# A minibinder on the edge of cytidylate kinase

The binder covers a patch of an archaeal cytidylate kinase where an exposed β-strand edge and its flanking loops lie beside a helix. Every structure and binding effect described here is a computational prediction, not a measurement.

Target: MKKIIICISGLPGCGKSTVAKKLAKKYGLRYVSGGEALKELALEAGFSISGEDWWETEEGMRFLNKRMEDPSFDKKVDEKLIEIAKEGNVVLDSWTMPWLLDEGFKIWLDASLEVRASRAAKRDNISLEEAKRLIKEREEKTKEIYRKLYGFNLGEDFSPFHIILDTNKLDADEVFKTLCLVIDRMVLKHDT

Starting binder: MIKKLEELAKEVMKIIIPVVYGNPTDLSELNIEIEEHENYVIFYFYPKDGSKDDRFKIAVKKP

Computed backbone of the complex, before any changes:
């Protein structure tokens, strides 16, 4: 049986973690998150971790600044994810694995800043204006980290991705159903 | 080859249509525009009686 590797990526607020978890459960695959692995390193470095919205908090922004100064955090996480991917049968919730792996089916979930900010504002119970500011700051710094470390432009270069899905008008269940069809046809499809 | 990708895009749209356009709308009521690039095909869908500003986009990497 061929080993399955699926990479899910998208800018902050696109809903990738929710969909990635659902896909992993549906297909009996391991769910692995680069963001959660980074949080583990932040904990070891003495940062306080709270909730899934942690990245947009003051503490999360402090860690983001630390990552800009010290590339070892991101390198350590990505090396671990590469090793996990070699085992196969995994859904990788990661911004870097689409670029760093030669294998796998690579999905970009596309959404405008307005839609992503709206989703984040509701999730975090903050104003739309504040959500936009926090998301823009996070993505600008994250893009710089990966540009310097790996030479790719997150959210601007889509060359490794097999499909780019517009999610602006879809909720998480609708994205999930769409990706199930795509995976069934493009990853699991048997030539008949 | 584009024809096979177009059929996938149309199958995806059957999921999208009830959500975005409502239940009475079906695939025959949409315009389909195909934009072929070197490494990608982009499929756009929008209502025949609507603005292109309401386009739904699916981009798929060529094999």
């Amino acid at each position: 049986m061929k080993k399955i590797i699926i990479c899910i990526s998208g800018l902050p607020g696109c809903g990738k973690s929710t969909v990635a978890k659902k896909l992993a459960k549906k297909y009996g695959l391991r769910y692995v998150s680069g963001g959660e692995a980074l949080k583990e390193l932040a904990l070891e470095a003495g940062f306080s971790i709270s909730g899934e919205d942690w990245w947009e908090t003051e503490e999360g922004m402090r860690f983001l600044n630390k990552r800009m100064e010290d590339p070892s955090f991101d390198k350590k996480v990505d090396e671990k994810l590469i090793e996990i991917a070699k085992e196969g049968n995994v859904v990788l919730d990661s911004w870097t694995m689409p670029w760093l792996l030669d294998e796998g089916f690579k999905i970009w979930l596309d959404a405008s800043l307005e839609v992503r900010a709206s989703r984040a504002a509701k999730r975090d119970n903050i104003s739309l204006e504040e959500a936009k500011r926090l998301i823009k700051e996070r993505e600008e710094k994250t893009k710089e980290i990966y540009r310097k470390l790996y030479g790719f432009n997150l959210g601007e270069d889509f060359s490794p991705f097999h499909i780019i899905l517009d999610t602006n008008k879809l909720d998480a269940d609708e994205v999930f159903k769409t990706l199930c069809l795509v995976i069934d046809r493009m990853v699991l499809k048997h030539d008949t | 080859m584009i024809k096979k990708l177009e059929e996938l895009a149309k199958e995806v749209m059957k999921i999208i249509i009830p959500v975005v356009y409502g239940n009475p709308t079906d695939l025959s009521e949409l315009n389909i525009e195909i934009e072929e690039h070197e490494n990608y095909v982009i499929f756009y869908f929008y209502p025949k009686d609507g603005s292109k500003d309401d386009r739904f986009k699916i981009a798929v990497k060529k094999p």

The binder has 63 residues, so residues numbered above 100 always belong to the target. The binder's helix lies along the target's helix, from E174 to M186, while its third strand pairs with H162 and I164.

## The helix end and the neighboring strands

The first variant is I15V+V20S. I15 rests against K177 and L181, and V20 against K169. Swapped into the starting design, these mutations are predicted to leave binding about the same. V15 keeps only K177 and S20 grazes the loop, but D54 gains a backbone hydrogen bond to K169, which may compensate.

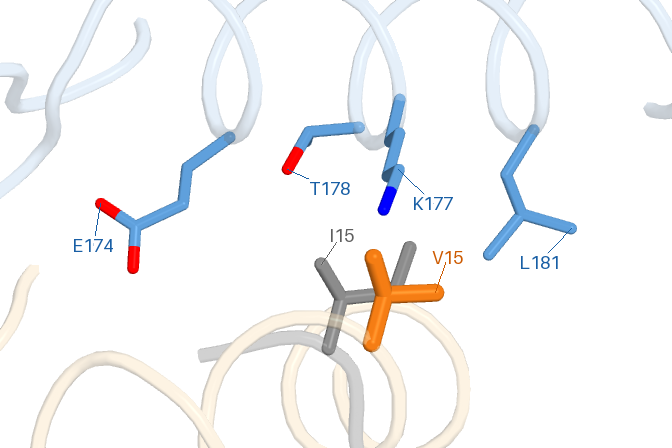
I15V near target E174, K177, T178 and L181, with the old side chain gray, the new one orange and the target blue. Each close-up shows one of several predicted models, with close polar atoms joined by dashes; some don't hold up in repeat predictions, and the text doesn't count them.

In V19W+K61E, V19 starts against E174. K61 lies on F161 and H162 and hydrogen-bonds to the backbones of S159 and H162. The substitutions sharply reduce predicted affinity. No reliable pose emerges, so either tryptophan's bulk or the charge reversal could be responsible.

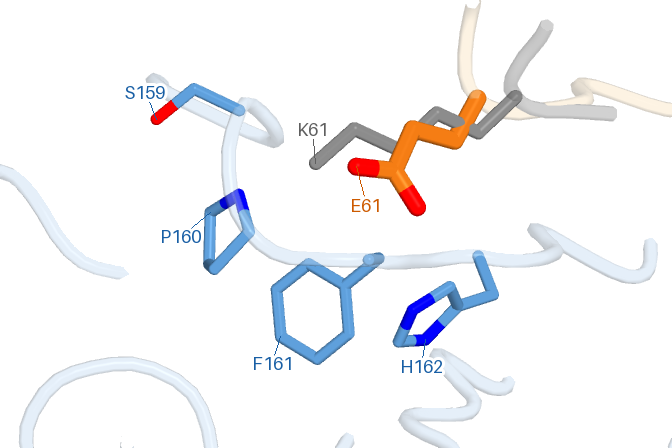
K61E beside target S159, P160, F161 and H162.

V19L+K57L changes the same valine and a lysine that skims D166. Following these mutations, the complex shows impaired binding in the model. Its placement is uncertain, leaving no contacts to explain the loss.

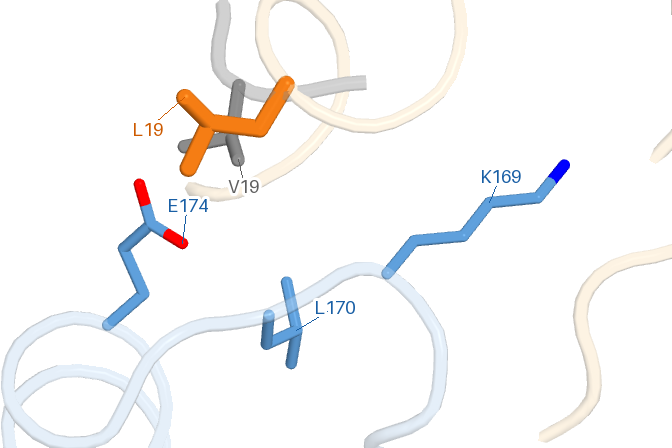
V19L near target K169, L170 and E174.

V19A+Y40H pairs that valine with a tyrosine that hydrogen-bonds to the backbones of F158 and F161. The change greatly boosts predicted binding, and this becomes the best design so far. A19 only brushes the target, while H40 keeps the F161 bond and settles against S159. Smaller side chains may let the binder seat better, though neither mutation can be credited alone.

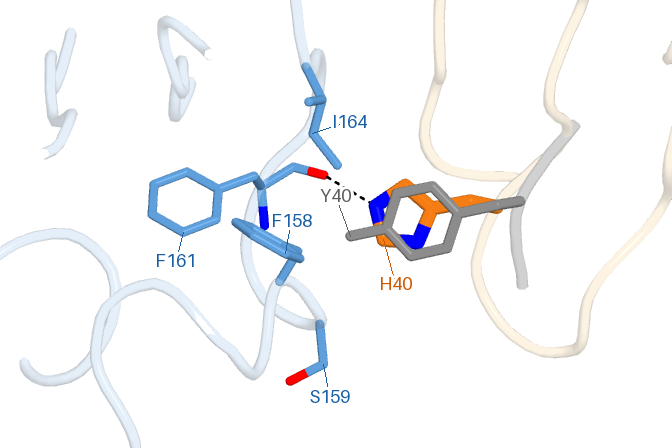
Y40H among target F158, S159, F161 and I164.

## The paired strand and the helix alongside

In R55Q+A59G, R55 has no lasting contact, while A59 meets I164 through both backbone and side chain. The substitutions reduce computed affinity. G59 retains the backbone bond but loses the side-chain contact, and V60 leaves M186. Glycine's flexibility may loosen the strand, or Q55, which hardly reaches the target, may be responsible.

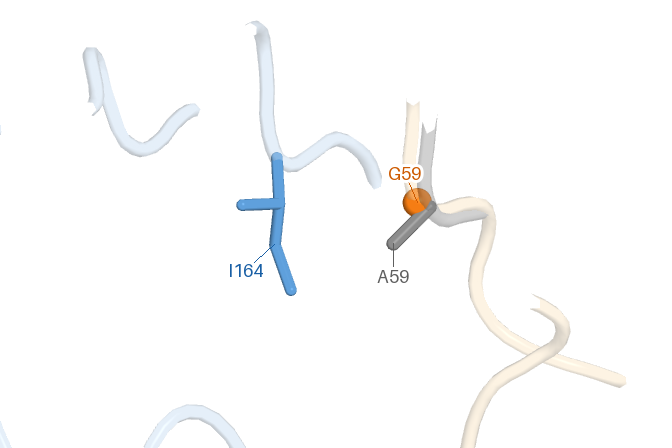
A59G opposite target I164.

K4F+A19L+I58T+K61E alters K4, which has no regular partner, the lightly touching A19 and I58, and K61 at H162. The complex shows severely impaired binding in the prediction. The pose is unreliable, although enlarging position 19 and replacing K61 have coincided with a large loss before.

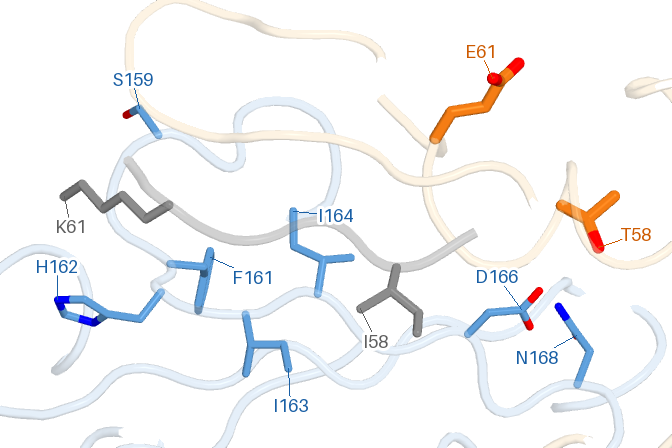
K61E and I58T, laid onto the earlier pose, near target S159, F161, H162, I163, I164 and D166.

L8V+A19H+A59W+K61H changes L8, which lies against R185 and M186, along with A19 near E174 and the strand-pairing A59 and K61. Swapped into the best design so far, the set strongly impairs predicted binding. The model cannot place the binder with confidence, so the cause stays open.

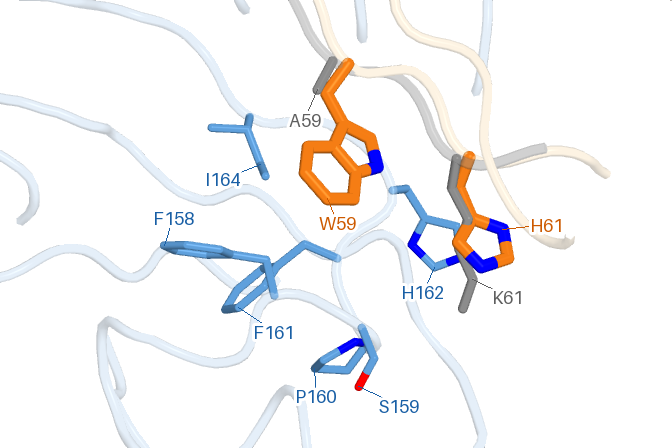
K61H and A59W near target F158, S159, P160, F161, H162 and I164.

A19L+V20T+F56Y+K57R acts where A19 and V20 meet the K169 loop and F56 and K57 approach D166. The substitutions lower predicted affinity. Yet L19 contacts E174, T20 hydrogen-bonds to it, Y56 reaches K169 and L170, and R57 forms salt bridges with D110 and D166. These contacts do not explain the loss, though exposed salt bridges often barely repay the cost of shedding water.

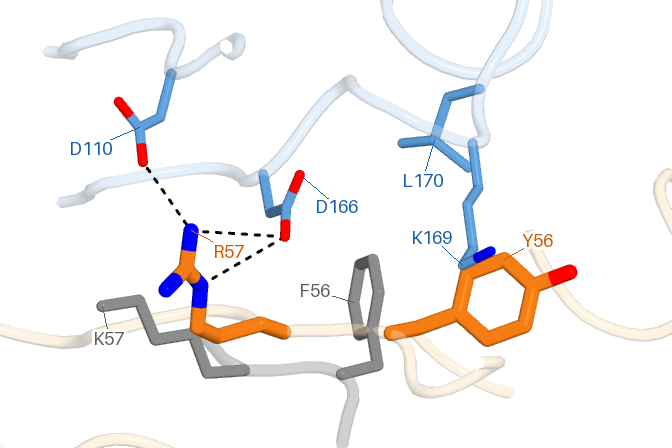
K57R and F56Y near target D110, D166, K169 and L170.

K3F+A59G combines a lysine that has no stable contact with the alanine on I164. Following these mutations, modelled binding is essentially unchanged. F3 finds no partner, and G59 keeps its backbone bond. Glycine is thus tolerable here, which suggests that R55Q contributed to the earlier loss, unless F3 or a new K57 salt bridge to D110 compensates.

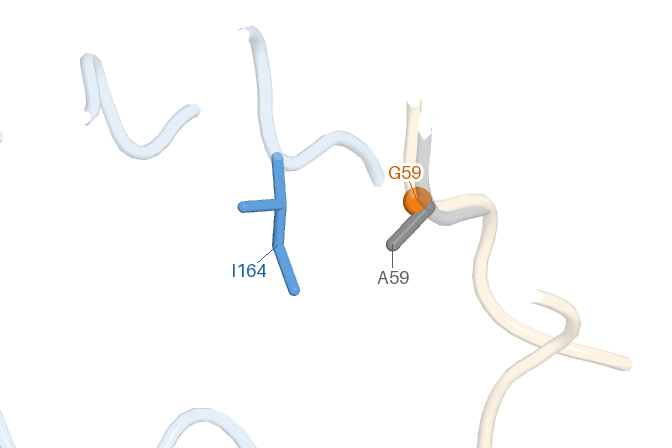
A59G next to target I164.

E11M+A19R+V20E+K57T replaces three light contacts, E11 near L181 and R185, A19 near E174 and K57 near D166, plus V20 on K169. The change impairs predicted binding. M11 contacts L181 and R185, R19 forms a salt bridge with E174, and T57 bonds to the D166 backbone, but E20 loses touch. A long residue at 19 may crowd the helix end despite its complementary charge.

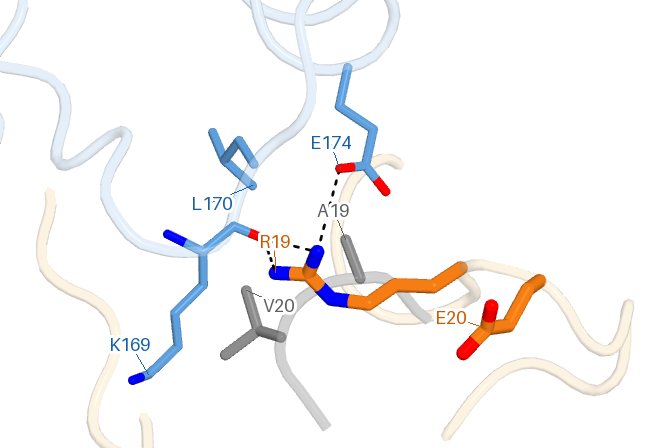
A19R and V20E near target K169, L170 and E174.

H40Y+F56R+V60L+K61T changes H40 and K61 at the S159 loop, F56 on D166 and V60 on M186. The substitutions greatly reduce computed affinity. Y40 disengages, T61 holds only H162, L60 moves to I163, and R56 brings positive charge close to K169. Both repulsion and the lost grip on the loop are plausible causes.

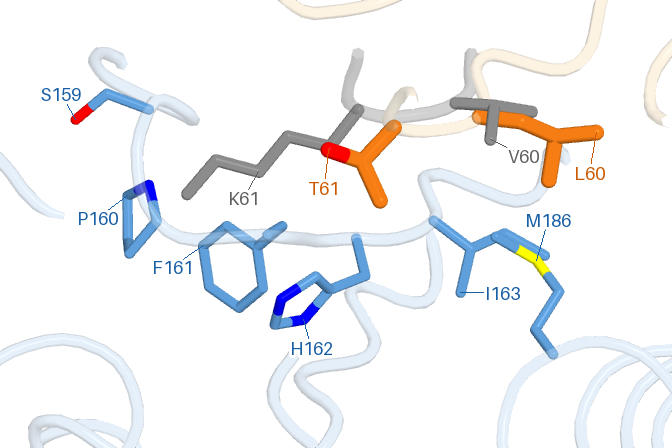
K61T and V60L near target S159, P160, F161, H162, I163 and M186.

L8V+F56M+I58Y+V60L reshapes the nonpolar face: L8 on R185 and M186, F56 on D166, I58 grazing I163 and I164, and V60 on M186. The complex shows much weaker predicted binding. V8 keeps only M186, while M56, Y58 and L60 meet K169, L165 and I163, respectively. Shape probably matters here as much as hydrophobicity.

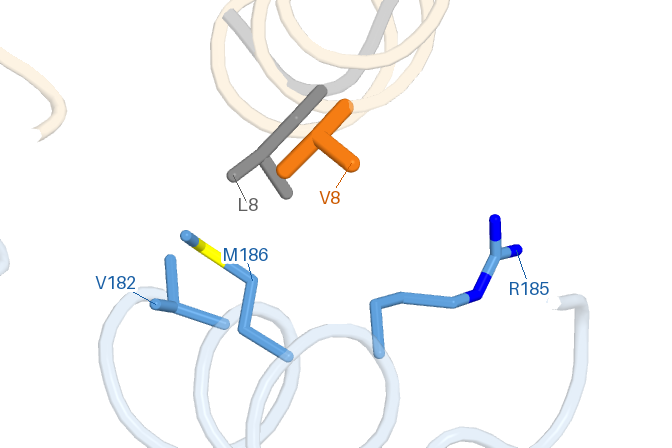
L8V facing target V182, R185 and M186.

## The helix face and the N-terminus

In K3F+I15A+I16V+P18T, I15 starts on L181 and I16 on L170, while K3 and P18 have no consistent partners. The change boosts predicted binding, and this is now the best design so far. The pose shifts: F3 nestles against F105, H162 and M186, A15 meets T178 and L181, T18 reaches L181, and V16 makes only light contact. Since F3 found no partner earlier, trimming the helix face and removing its proline may be what brings the ring within reach.

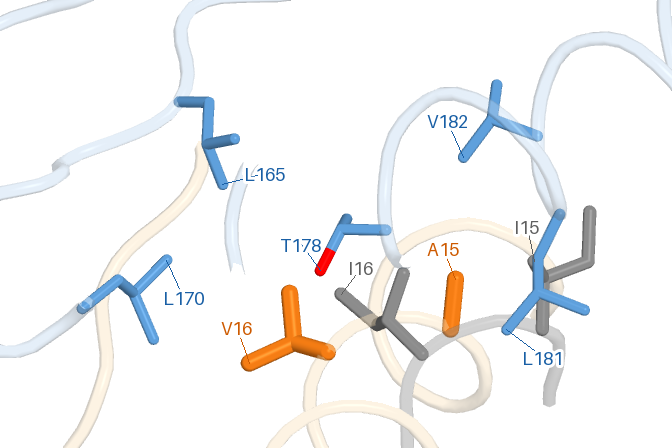
I15A and I16V, with the old binder laid onto the new pose, near target L165, L170, T178, L181 and V182.

In E11V+F43Y+D53E+R55S, E11 lies against R185 and M186 and forms a salt bridge with R185. F43 is out of contact, and D53 and R55 make backbone hydrogen bonds to K169. The substitutions sharply reduce predicted affinity. The K169 bonds survive, but V11 cannot form the salt bridge, and F3 leaves F105 and H162. That end of the helix seems to lose its anchoring.

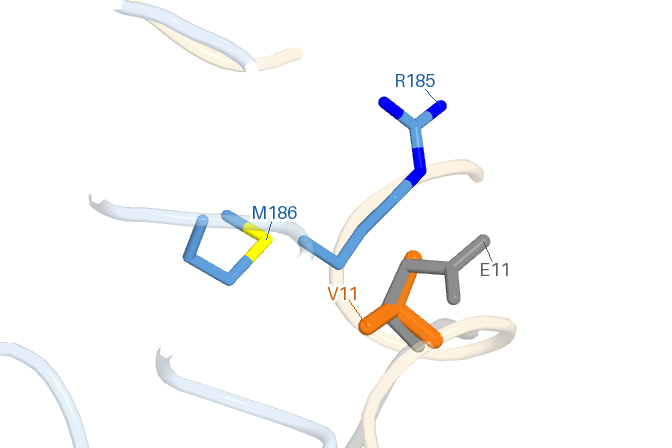
E11V facing target R185 and M186.

V12F+R55Q changes the valine on V182 and the arginine bonded to K169. Following these mutations, modelled binding is greatly impaired. Q55 keeps the bond and F12 reaches I163, V182 and M186, but F3 loses all three partners. The ring at 12 may prop the helix away.

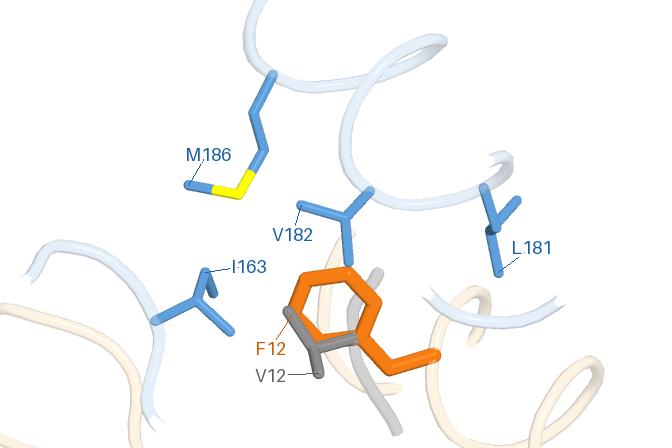
V12F among target I163, L181, V182 and M186.

E11W+A15L+I58V+A59W alters E11 at R185, A15 on T178 and L181, I58 skimming I164 and L165, and A59 on I164. The change strongly impairs predicted binding. The pose shifts, W11 and L15 reach V182, V58 meets I163, and W59 spreads onto F161 and I163. The salt bridge disappears and F3 leaves F105 and H162, suggesting that added bulk disturbs the fit.

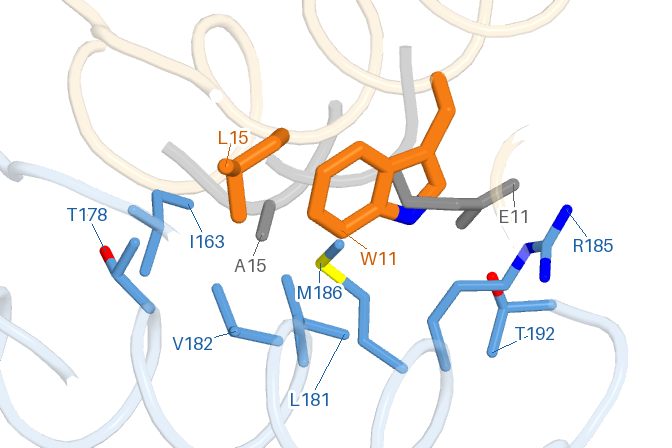
E11W and A15L near target I163, T178, L181, V182, R185 and M186.

V12F+E36P pairs the valine on V182 with a glutamate that makes no steady contact. The substitutions greatly reduce computed affinity. F12 again reaches I163, V182 and M186, and F3 again loses its partners. The same pattern with a different second mutation points to F12, although proline may also strain the first strand.

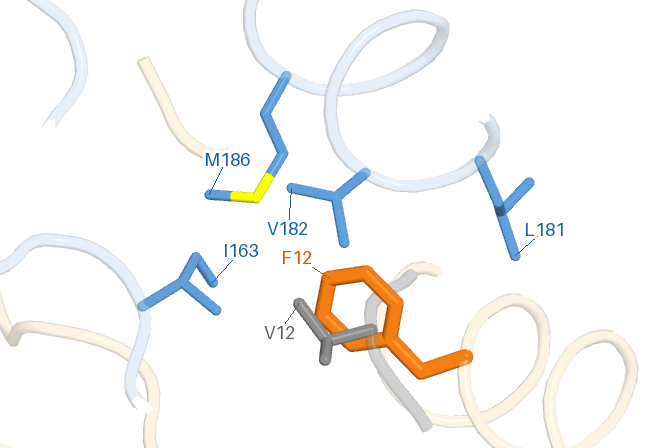
V12F beside target I163, L181, V182 and M186.

## What the target asks of a binder

The best design overall carries K3F+I15A+I16V+P18T+V19A+Y40H. It is predicted to bind far better than the start, with a confidently modelled interface.

Final binder: MIFKLEELAKEVMKAVITAVYGNPTDLSELNIEIEEHENHVIFYFYPKDGSKDDRFKIAVKKP

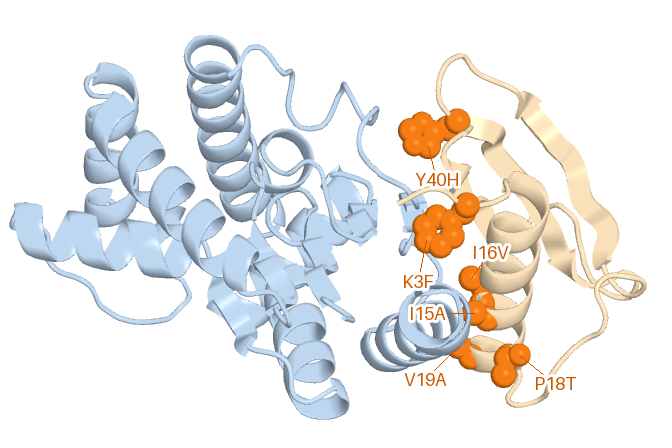
The final complex, with the target pale blue, the binder pale orange and the side chains that differ from the start as orange spheres.

The predictions favor a binder strand paired with the target's edge, through backbone bonds from K57, A59 and K61 to D166, I164 and H162. Histidine at 40 and lysine at 61 hold the S159 loop, and every variant replacing K61 fares much worse.

Along the target's helix, they favor small side chains: valine at 12 and alanine at 15 and 19. L8 covers I163 and M186, E11 pairs with R185, and an aromatic ring at 3 can reach F105, H162 and M186.

Most of these preferences are inferred from combined mutations. They argue against bulk at 12 or 19, losing the charge at 11, and placing positive charge at 56 beside K169. Extra contacts are no guarantee of stronger predicted binding, especially when they displace others.